Designing an antibody against bacterial thioredoxin

The surface around the active-site disulfide of bacterial thioredoxin poses a mixed chemical problem. Tryptophan, methionine and proline side chains lie beside charged groups and exposed backbone, so a binder must cover nonpolar surface while accommodating polar atoms that would otherwise face water. The binder here was an antibody Fv. All structures and binding effects described were computed, not measured.

Target sequence: MPTVELTKENFEQTVTGSEIVLIDFWTGWCGPCRMFGPVYEKAAERHQDIVFGKVDTEAQPELAGAFQISSIPTLMAVRDRTVLYAQPGALPPQALEELIARIRSVDMDDVHRQAATRAAERN

Starting antibody: VH: QVQLVESGGGVVRPGRSLRLSCAASGFTVSDYKMNWVRQAPGKGLEWVAYIEKKSDRKYYRDSVKGRFTISRDDSKNTLYLQMNSLRTEDTAVYYCAREDDFEKESGFKYYAMAVWGLGTTVTVSS VL: DIVMTQSPLSLSVTPGEPASISCRSSQSLQLSEDDSLLDWYLQKPGHSPQLLIYLASNRYSGVPDRFSGSGSGTEYTLKISRVEAEDVGVYYCMQRVEFPLTFGQGTKLEIK

Predicted starting complex, target first:
């Protein structure tokens, strides 16, 4: 499955329409981004149940701004509409596979329960 | 044999234009990331422009933006640098360079300027 | 823009002796713990530049093993274990972290 270009027009439906979405915030002047791209695309072929999105920060500055992207590349992982990972830096293949395995193994009921508990304690 | 040969240099007055050519043999120019790098007399190397493989995504050093255009013509297997509004500080030997890809054990692909042309001289003087 | 600063700018070496060239960047060139986005080039007198080292420490094909690169973060070094007459020329480091690509000022190596 090829990677999907994400724009301000398709971003929300893509993230809400799939269980797991990875997002690579990148641009063409960025050396580490150019090294990470092939790793990301190979992973997309191996994990066809996951949407591998790419946001070109030069073409989509409003989208990058909405997520306060200040360093590229930044990899973000969204599962069940919850951001589970957002870190700058390019990952080598084995680290990306480990991240994906961790994202798949997360107990999403527990994640939502903890978020609800924290909201209740603040009130 | 992989080779790059630049041409089109010359002596021109400020404000004029030149088009540099970089003829490639032994490979298809659109399959590779390509650069122009220049060297003023007695000075160091200075990157000028870049064009992405199989795409029109391009980048330039600030001092040439709006004046220089990098392009390629696949039918002639040639990279170009169109230089408009030339200034005396553009005087240099101009090299074209092909980026080759290198694969690390980590799985990353790296690109570096491994194939260089012979250079063509541009002199901009009153 | 990332500024690349080389030292020394010139050195004279007795044949057979080692040489060391430093390159410092205005910001980190580190991609990962093991990889830095820095290349080394040699320009021999009257010739085009040639790639010596990529990713700070990897010798390009055909480069003799007396050349080695090392460093991380903002500090990088090119070493020649035993300088030979054919090593004369100007050495440049270059960063590939971002455009514009930027070179150091160059280090001229001469034989005593």
């Amino acid at each position: 499955m090829p990677t999907v270009e994400l724009t301000k027009e398709n971003f929300e439906q893509t993230v809400t329409g799939s269980e797991i979405v990875l997002i690579d915030f990148w641009t063409g002047w960025c050396g580490p981004c150019r090294m990470f791209g092939p790793v990301y695309e190979k992973a997309a072929e191996r994990h066809q149940d996951i949407v591998f999105g790419k946001v070109d920060t030069e073409a989509q500055p409003e989208l990058a701004g909405a997520f306060q992207i200040s360093s590229i590349p930044t990899l973000m992982a969204v599962r069940d509409r919850t951001v589970l990972y957002a870190q700058p830096g390019a990952l080598p293949p084995q680290a990306l596979e480990e991240l994906i395995a961790r994202i798949r193994s997360v107990d999403m009921d527990d994640v939502h329960r903890q978020a609800a508990t924290r909201a209740a304690e603040r009130n | 044999q992989v080779q790059l040969v630049e041409s089109g240099g010359g002596v021109v007055r400020p404000g004029r234009s030149l088009r540099l050519s970089c003829a490639a043999s032994g490979f298809t120019v659109s399959d590779y990331k390509m650069n122009w790098v220049r060297q003023a007399p007695g000075k160091g190397l200075e990157w000028v422009a870049y064009i992405e493989k199989k795409s029109d995504r391009k980048y330039y050093r600030d001092s040439v933006k709006g004046r220089f255009t990098i392009s390629r013509d696949d039918s002639k297997n040639t990279l170009y640098l169109q230089m408009n509004s030339l200034r005396t500080e553009d005087t240099a030997v101009y090299y074209c360079a092909r980026e080759d890809d290198f694969e690390k054990e980590s799985g990353f692909k790296y690109y570096a300027m491994a194939v260089w042309g012979l250079g063509t001289t541009v002199t901009v003087s009153s | 823009d990332i500024v690349m600063t080389q030292s020394p700018l010139s050195l004279s070496v007795t044949p057979g002796e080692p040489a060391s060239i430093s390159c410092r960047s205005s910001q980190s060139l580190q991609l990962s713990e093991d990889d830095s986005l820095l290349d080394w080039y040699l320009q021999k007198p009257g010739h085009s530049p040639q790639l010596l080292i990529y990713l700070a420490s990897n010798r390009y094909s055909g480069v003799p093993d007396r050349f080695s690169g090392s460093g991380s973060g903002t500090e990088y070094t090119l070493k020649i274990s035993r300088v030979e007459a054919e090593d004369v020329g100007v050495y440049y480091c270059m960063q590939r972290v971002e455009f514009p690509l930027t070179f150091g000022q160059g280090t001229k190596l001469e034989i005593k």

Residues were numbered sequentially along each chain, not by an antibody convention. Each variant was made from, and compared with, the best design so far, called the incumbent.

The first variant changed light-chain phenylalanine 99 to histidine. In CDR-L3, Phe99 lay against target Trp29 and Arg34 and shared a backbone hydrogen bond with Trp29. Relative to the incumbent, the swap weakened the predicted association and was dropped. No reliable bound structure emerged, but a smaller, more polar ring may have suited Trp29 less well.

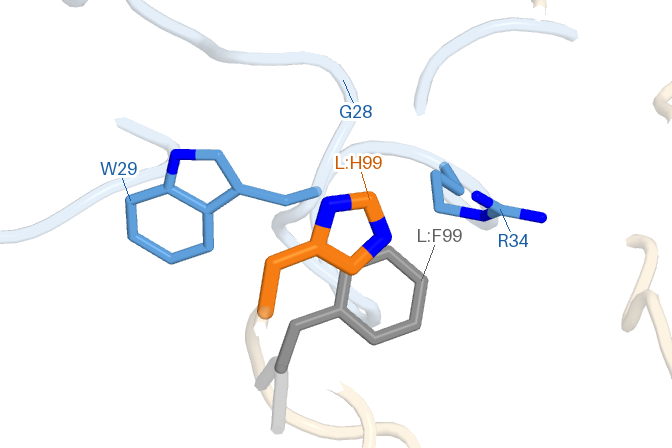
Light-chain phenylalanine 99 to histidine, with the old side chain gray, the new one orange, and target Gly28, Trp29 and Arg34 blue. Only one of the repeated predictions is pictured each time, with dashes for its possible hydrogen bonds; only those that persist from model to model count as bonds in the text.

The second variant combined heavy-chain glutamate 103 to aspartate with light-chain phenylalanine 99 to valine. Glu103, in CDR-H3, formed a salt bridge with target Lys42, while Phe99 covered Trp29 and Arg34. The prediction was a large setback, and neither swap was kept. The complex could not be modelled with confidence. Shortening either side chain could have cost contact, and their effects could not be separated.

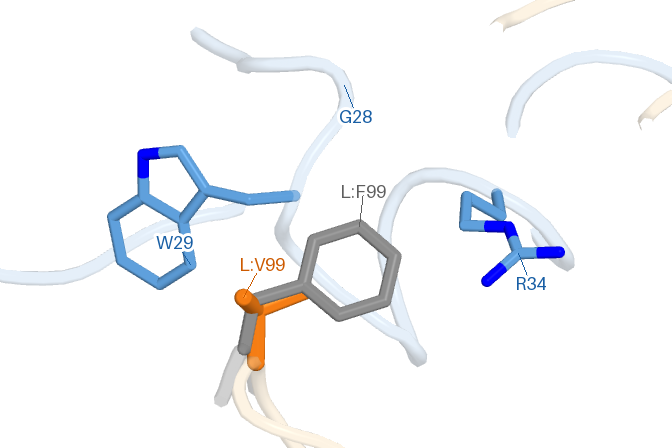
Light-chain phenylalanine 99 to valine, with target Gly28, Trp29 and Arg34.

Next came heavy-chain lysine 109 to isoleucine with light-chain valine 97 to glutamine. Lys109 grazed target Met35, and Val97 made a backbone hydrogen bond with target Gly31. Predicted affinity increased, and this variant became the incumbent. Ile109 brushed Met35 and Pro38, while Gln97 kept the backbone bond and added packing against Pro32. Either the more nonpolar isoleucine or the longer reach of glutamine might have helped.

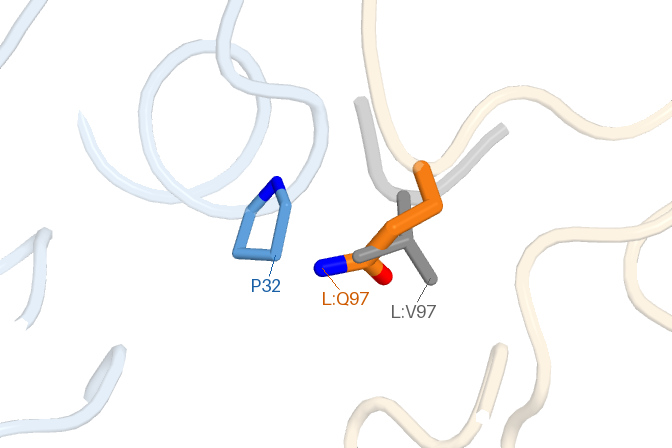
Light-chain valine 97 to glutamine, with target Pro32.

The fourth variant changed heavy-chain tyrosine 59 to valine in CDR-H2. Tyr59 rested on target Gly28 and Trp29 and hydrogen-bonded to Glu58 and the Gly28 backbone. The swap greatly weakened the computed association and was discarded. No dependable pose was obtained, although valine presumably could replace neither the ring's packing nor the hydroxyl's bonding.

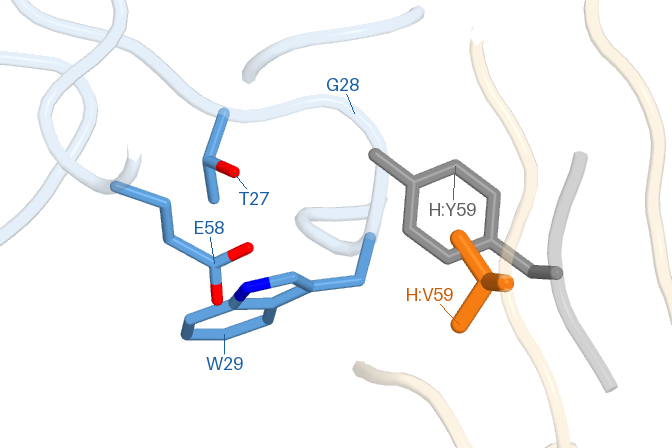
Heavy-chain tyrosine 59 to valine, with target Thr27, Gly28, Trp29 and Glu58.

Heavy-chain tyrosine 110 to isoleucine altered a CDR-H3 residue that leaned on target Met35. The modelled result was a neutral change, so the incumbent stayed. Ile110 also packed against Met35, suggesting that this contact needed no aromatic ring. Elsewhere, target Arg34 gained packing from heavy-chain Tyr50 and a salt bridge with heavy-chain Glu99, without evident net benefit.

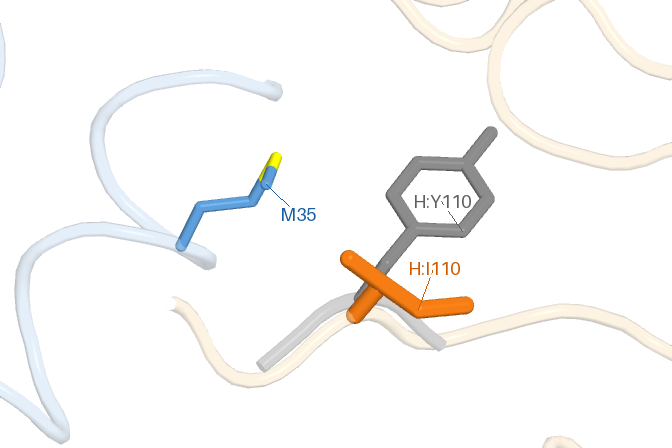
Heavy-chain tyrosine 110 to isoleucine, with target Met35.

The sixth variant changed light-chain phenylalanine 99 to isoleucine. In this incumbent the ring contacted target Gly28, Trp29 and Arg34. Predicted affinity decreased, and phenylalanine was retained. Ile99 touched only Trp29 and lacked the backbone hydrogen bond to it. Heavy-chain Tyr59 also lost its bond to target Glu58, although heavy-chain Lys33 and Tyr50 gained contacts. Together with the histidine result, this suggested a need for a side chain both flat and nonpolar.

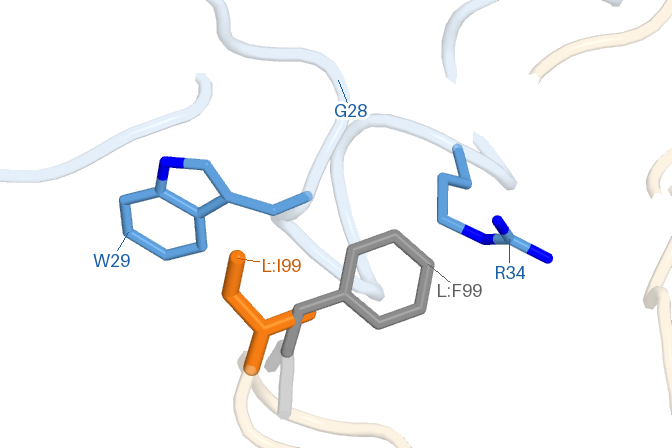
Light-chain phenylalanine 99 to isoleucine, with target Gly28, Trp29 and Arg34.

Heavy-chain serine 106 to arginine changed a CDR-H3 residue that only skimmed target Pro92 and Pro93. The swap did not appreciably alter the predicted association and was not adopted. Arginine made the same marginal contacts, so its extra length and charge probably remained in solvent.

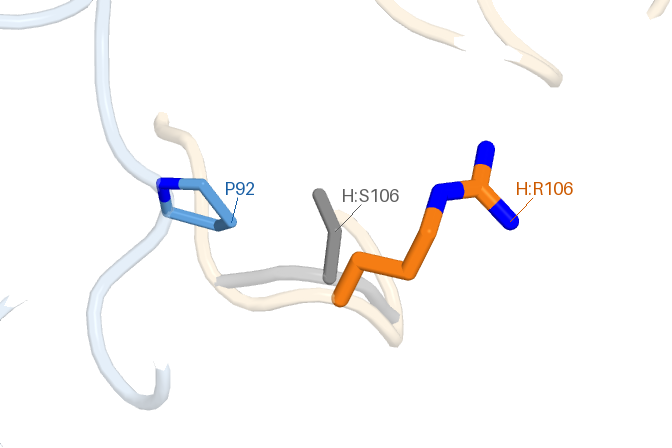
Heavy-chain serine 106 to arginine, with target Pro92.

The eighth variant changed light-chain glutamine 97 to tryptophan. Gln97 lay on target Pro32 and bonded backbone to backbone with Gly31. The computed result was an improvement, and the swap was carried forward. Trp97 preserved both contacts, and light-chain Leu37 gained packing against target Met35. The backbone bond required no particular side chain, and the broad indole plausibly covered the proline ring better than an amide did.

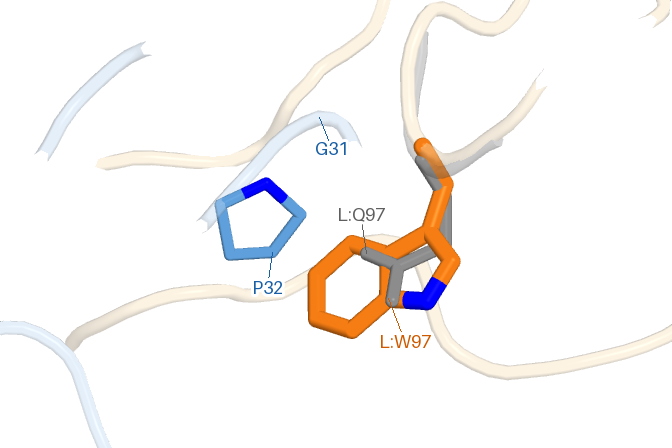
Light-chain glutamine 97 to tryptophan, with target Gly31 and Pro32.

Heavy-chain tyrosine 111 to methionine replaced a CDR-H3 ring in slight contact with target Arg34 and Pro38. Expected affinity held about level, and the incumbent remained. Met111 grazed only Arg34, so neither side chain appeared to contribute much.

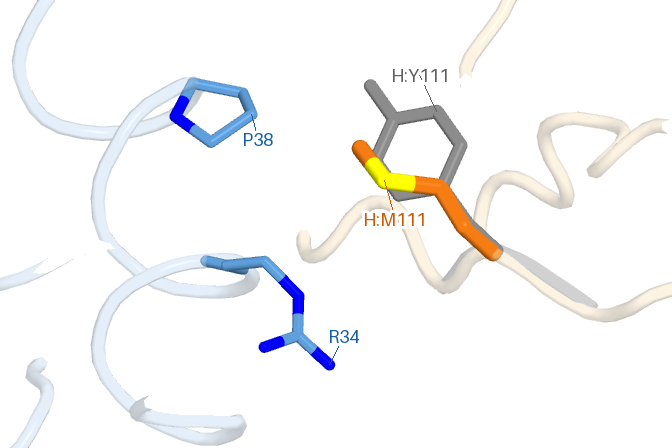
Heavy-chain tyrosine 111 to methionine, with target Arg34 and Pro38.

The tenth variant changed heavy-chain lysine 104 to threonine, at a CDR-H3 position with no persistent target contact. The swap strengthened the predicted association and was kept. Thr104 lightly touched target Met35, and heavy-chain Phe108 gained packing on target Phe36. So slight a direct contact hardly explained the gain; the short, branched residue may have settled the loop more favorably.

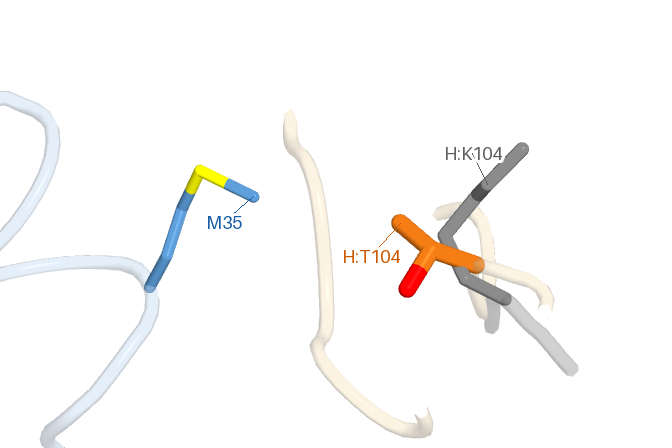
Heavy-chain lysine 104 to threonine, with target Met35.

Heavy-chain isoleucine 109 to aspartate was then paired with light-chain glutamate 98 to glutamine. Ile109 now rested on target Pro38, and Glu98 on target Trp29. The pair was a predicted setback and was dropped. Asp109 traded Pro38 for a salt bridge with Lys42, Gln98 stayed on Trp29, and light-chain Phe99 gained contact with Arg34. However, heavy-chain Tyr59 lost its bond to Gly28, and heavy-chain Phe108 left Phe36. The salt bridge apparently did not repay these losses, though neither swap could be blamed alone.

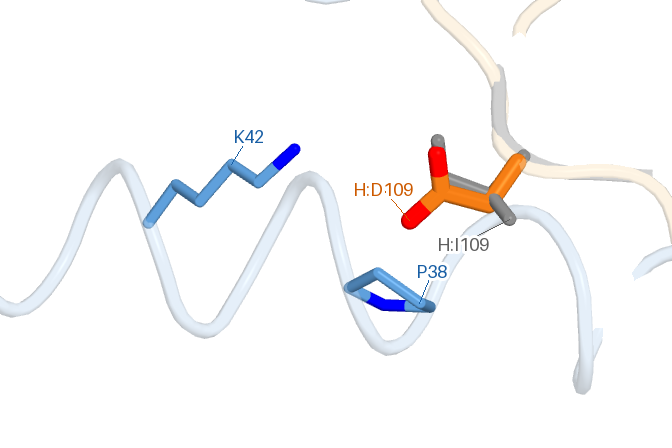
Heavy-chain isoleucine 109 to aspartate, with target Pro38 and Lys42.

The twelfth variant combined heavy-chain tyrosine 59 to tryptophan with light-chain phenylalanine 99 to asparagine. Both original rings touched target Trp29, and Tyr59 hydrogen-bonded to Gly28 and Glu58. Modelled affinity fell, and the incumbent stood. Trp59 still packed against Gly28 and Trp29 but made neither hydrogen bond, while Asn99 kept its packing and backbone bond with Trp29. Heavy-chain Arg57 gained contact with target Trp26. The missing hydroxyl, the missing phenyl ring or both could have been responsible.

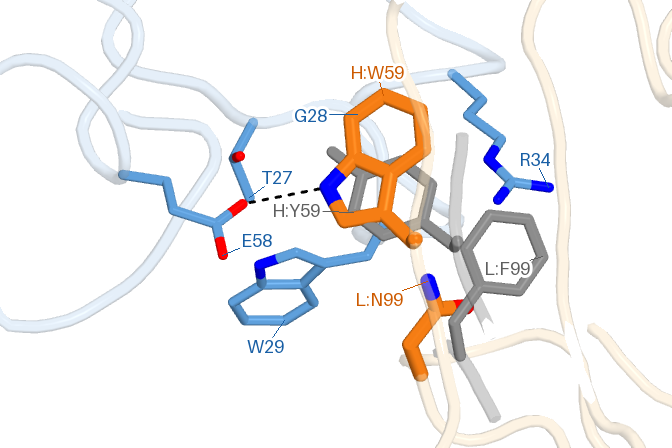
Heavy-chain tyrosine 59 to tryptophan and light-chain phenylalanine 99 to asparagine, with target Thr27, Gly28, Trp29, Arg34 and Glu58.

Light-chain arginine 96 to asparagine changed a CDR-L3 residue whose positive charge lay near target Arg34. The swap strengthened the computed association, giving a new incumbent. Asn96 hydrogen-bonded to Arg34, so the neutral amide probably replaced a repulsion with an attraction.

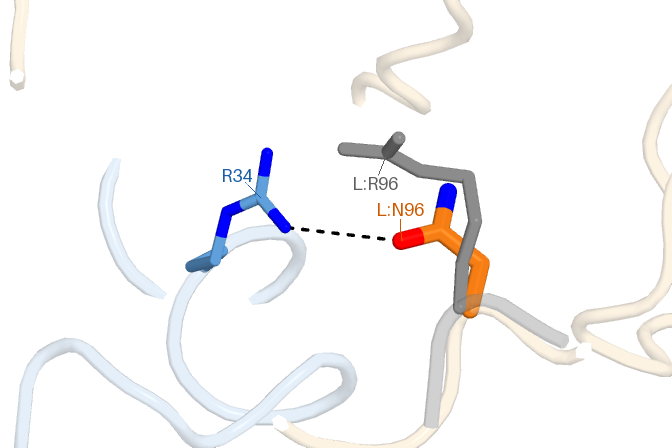
Light-chain arginine 96 to asparagine, with target Arg34.

The fourteenth variant changed heavy-chain phenylalanine 108 to proline. From CDR-H3, Phe108 reached a patch formed by target Met35, Phe36, Val39, Ala90, Leu91 and Pro92. The prediction was a large setback, and the swap was rejected. Pro108 reached only Met35 and Val39. It likely left much of the nonpolar patch uncovered and may also have distorted the loop.

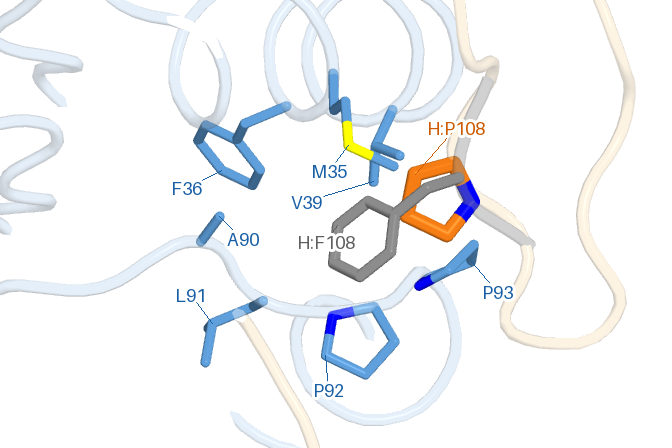
Heavy-chain phenylalanine 108 to proline, with target Met35, Phe36, Val39, Ala90, Leu91, Pro92 and Pro93.

Heavy-chain glutamate 99 to tryptophan replaced a CDR-H3 residue salt-bridged to target Arg34. Predicted affinity roughly held, so glutamate stayed. Trp99 and heavy-chain Tyr111 packed against Arg34, while heavy-chain Tyr50 lost that contact and heavy-chain Lys33 no longer held its like charge nearby. New packing and reduced repulsion may have offset the lost salt bridge.

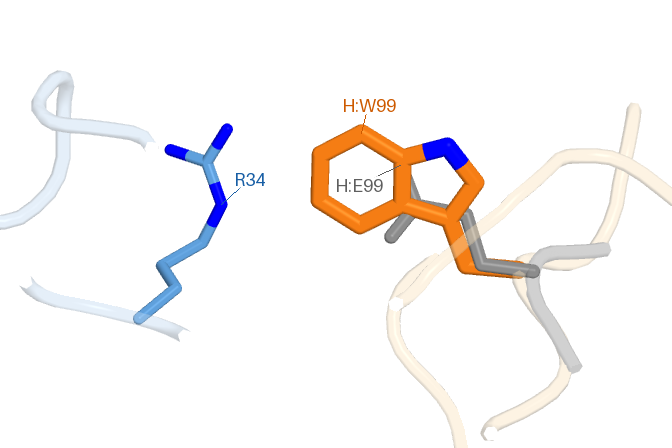
Heavy-chain glutamate 99 to tryptophan, with target Arg34.

The best design was therefore the thirteenth variant, which differed from the start by heavy-chain Thr104 and Ile109 and light-chain Asn96 and Trp97. It was predicted to bind far better than the start, with a confidently modelled interface.

Final antibody: VH: QVQLVESGGGVVRPGRSLRLSCAASGFTVSDYKMNWVRQAPGKGLEWVAYIEKKSDRKYYRDSVKGRFTISRDDSKNTLYLQMNSLRTEDTAVYYCAREDDFETESGFIYYAMAVWGLGTTVTVSS VL: DIVMTQSPLSLSVTPGEPASISCRSSQSLQLSEDDSLLDWYLQKPGHSPQLLIYLASNRYSGVPDRFSGSGSGTEYTLKISRVEAEDVGVYYCMQNWEFPLTFGQGTKLEIK

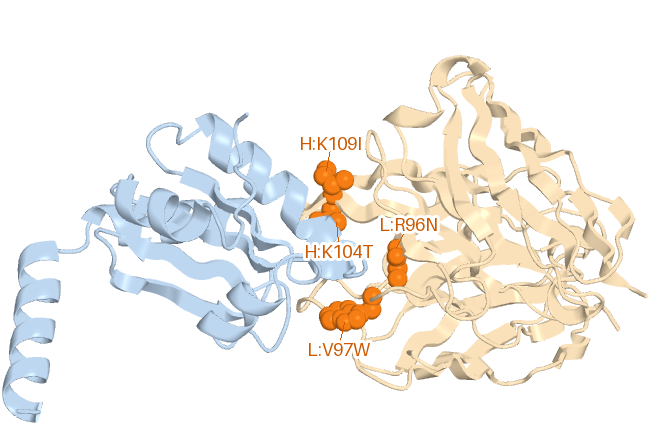
The whole final complex, with the target pale blue, the binder pale orange, and side chains that differ from the start as orange spheres.

The predictions favored an interface carried by aromatic residues: heavy-chain Phe108 on the nonpolar patch around target Phe36, light-chain Phe99 against target Trp29, and heavy-chain Tyr59 both packing there and hydrogen-bonding to target Gly28 and Glu58. Every variant that replaced one of these fared worse. They also favored a broad ring at light-chain 97 over target Pro32, a neutral hydrogen-bonding residue at light-chain 96 beside target Arg34, and threonine over lysine at heavy-chain 104. Support for a nonpolar residue at heavy-chain 109 came only from paired swaps, while heavy-chain 99, 106, 110 and 111 tolerated the replacements tried. The predicted things to avoid were smaller or more polar substitutes for the aromatic anchors and a positive charge at light-chain 96.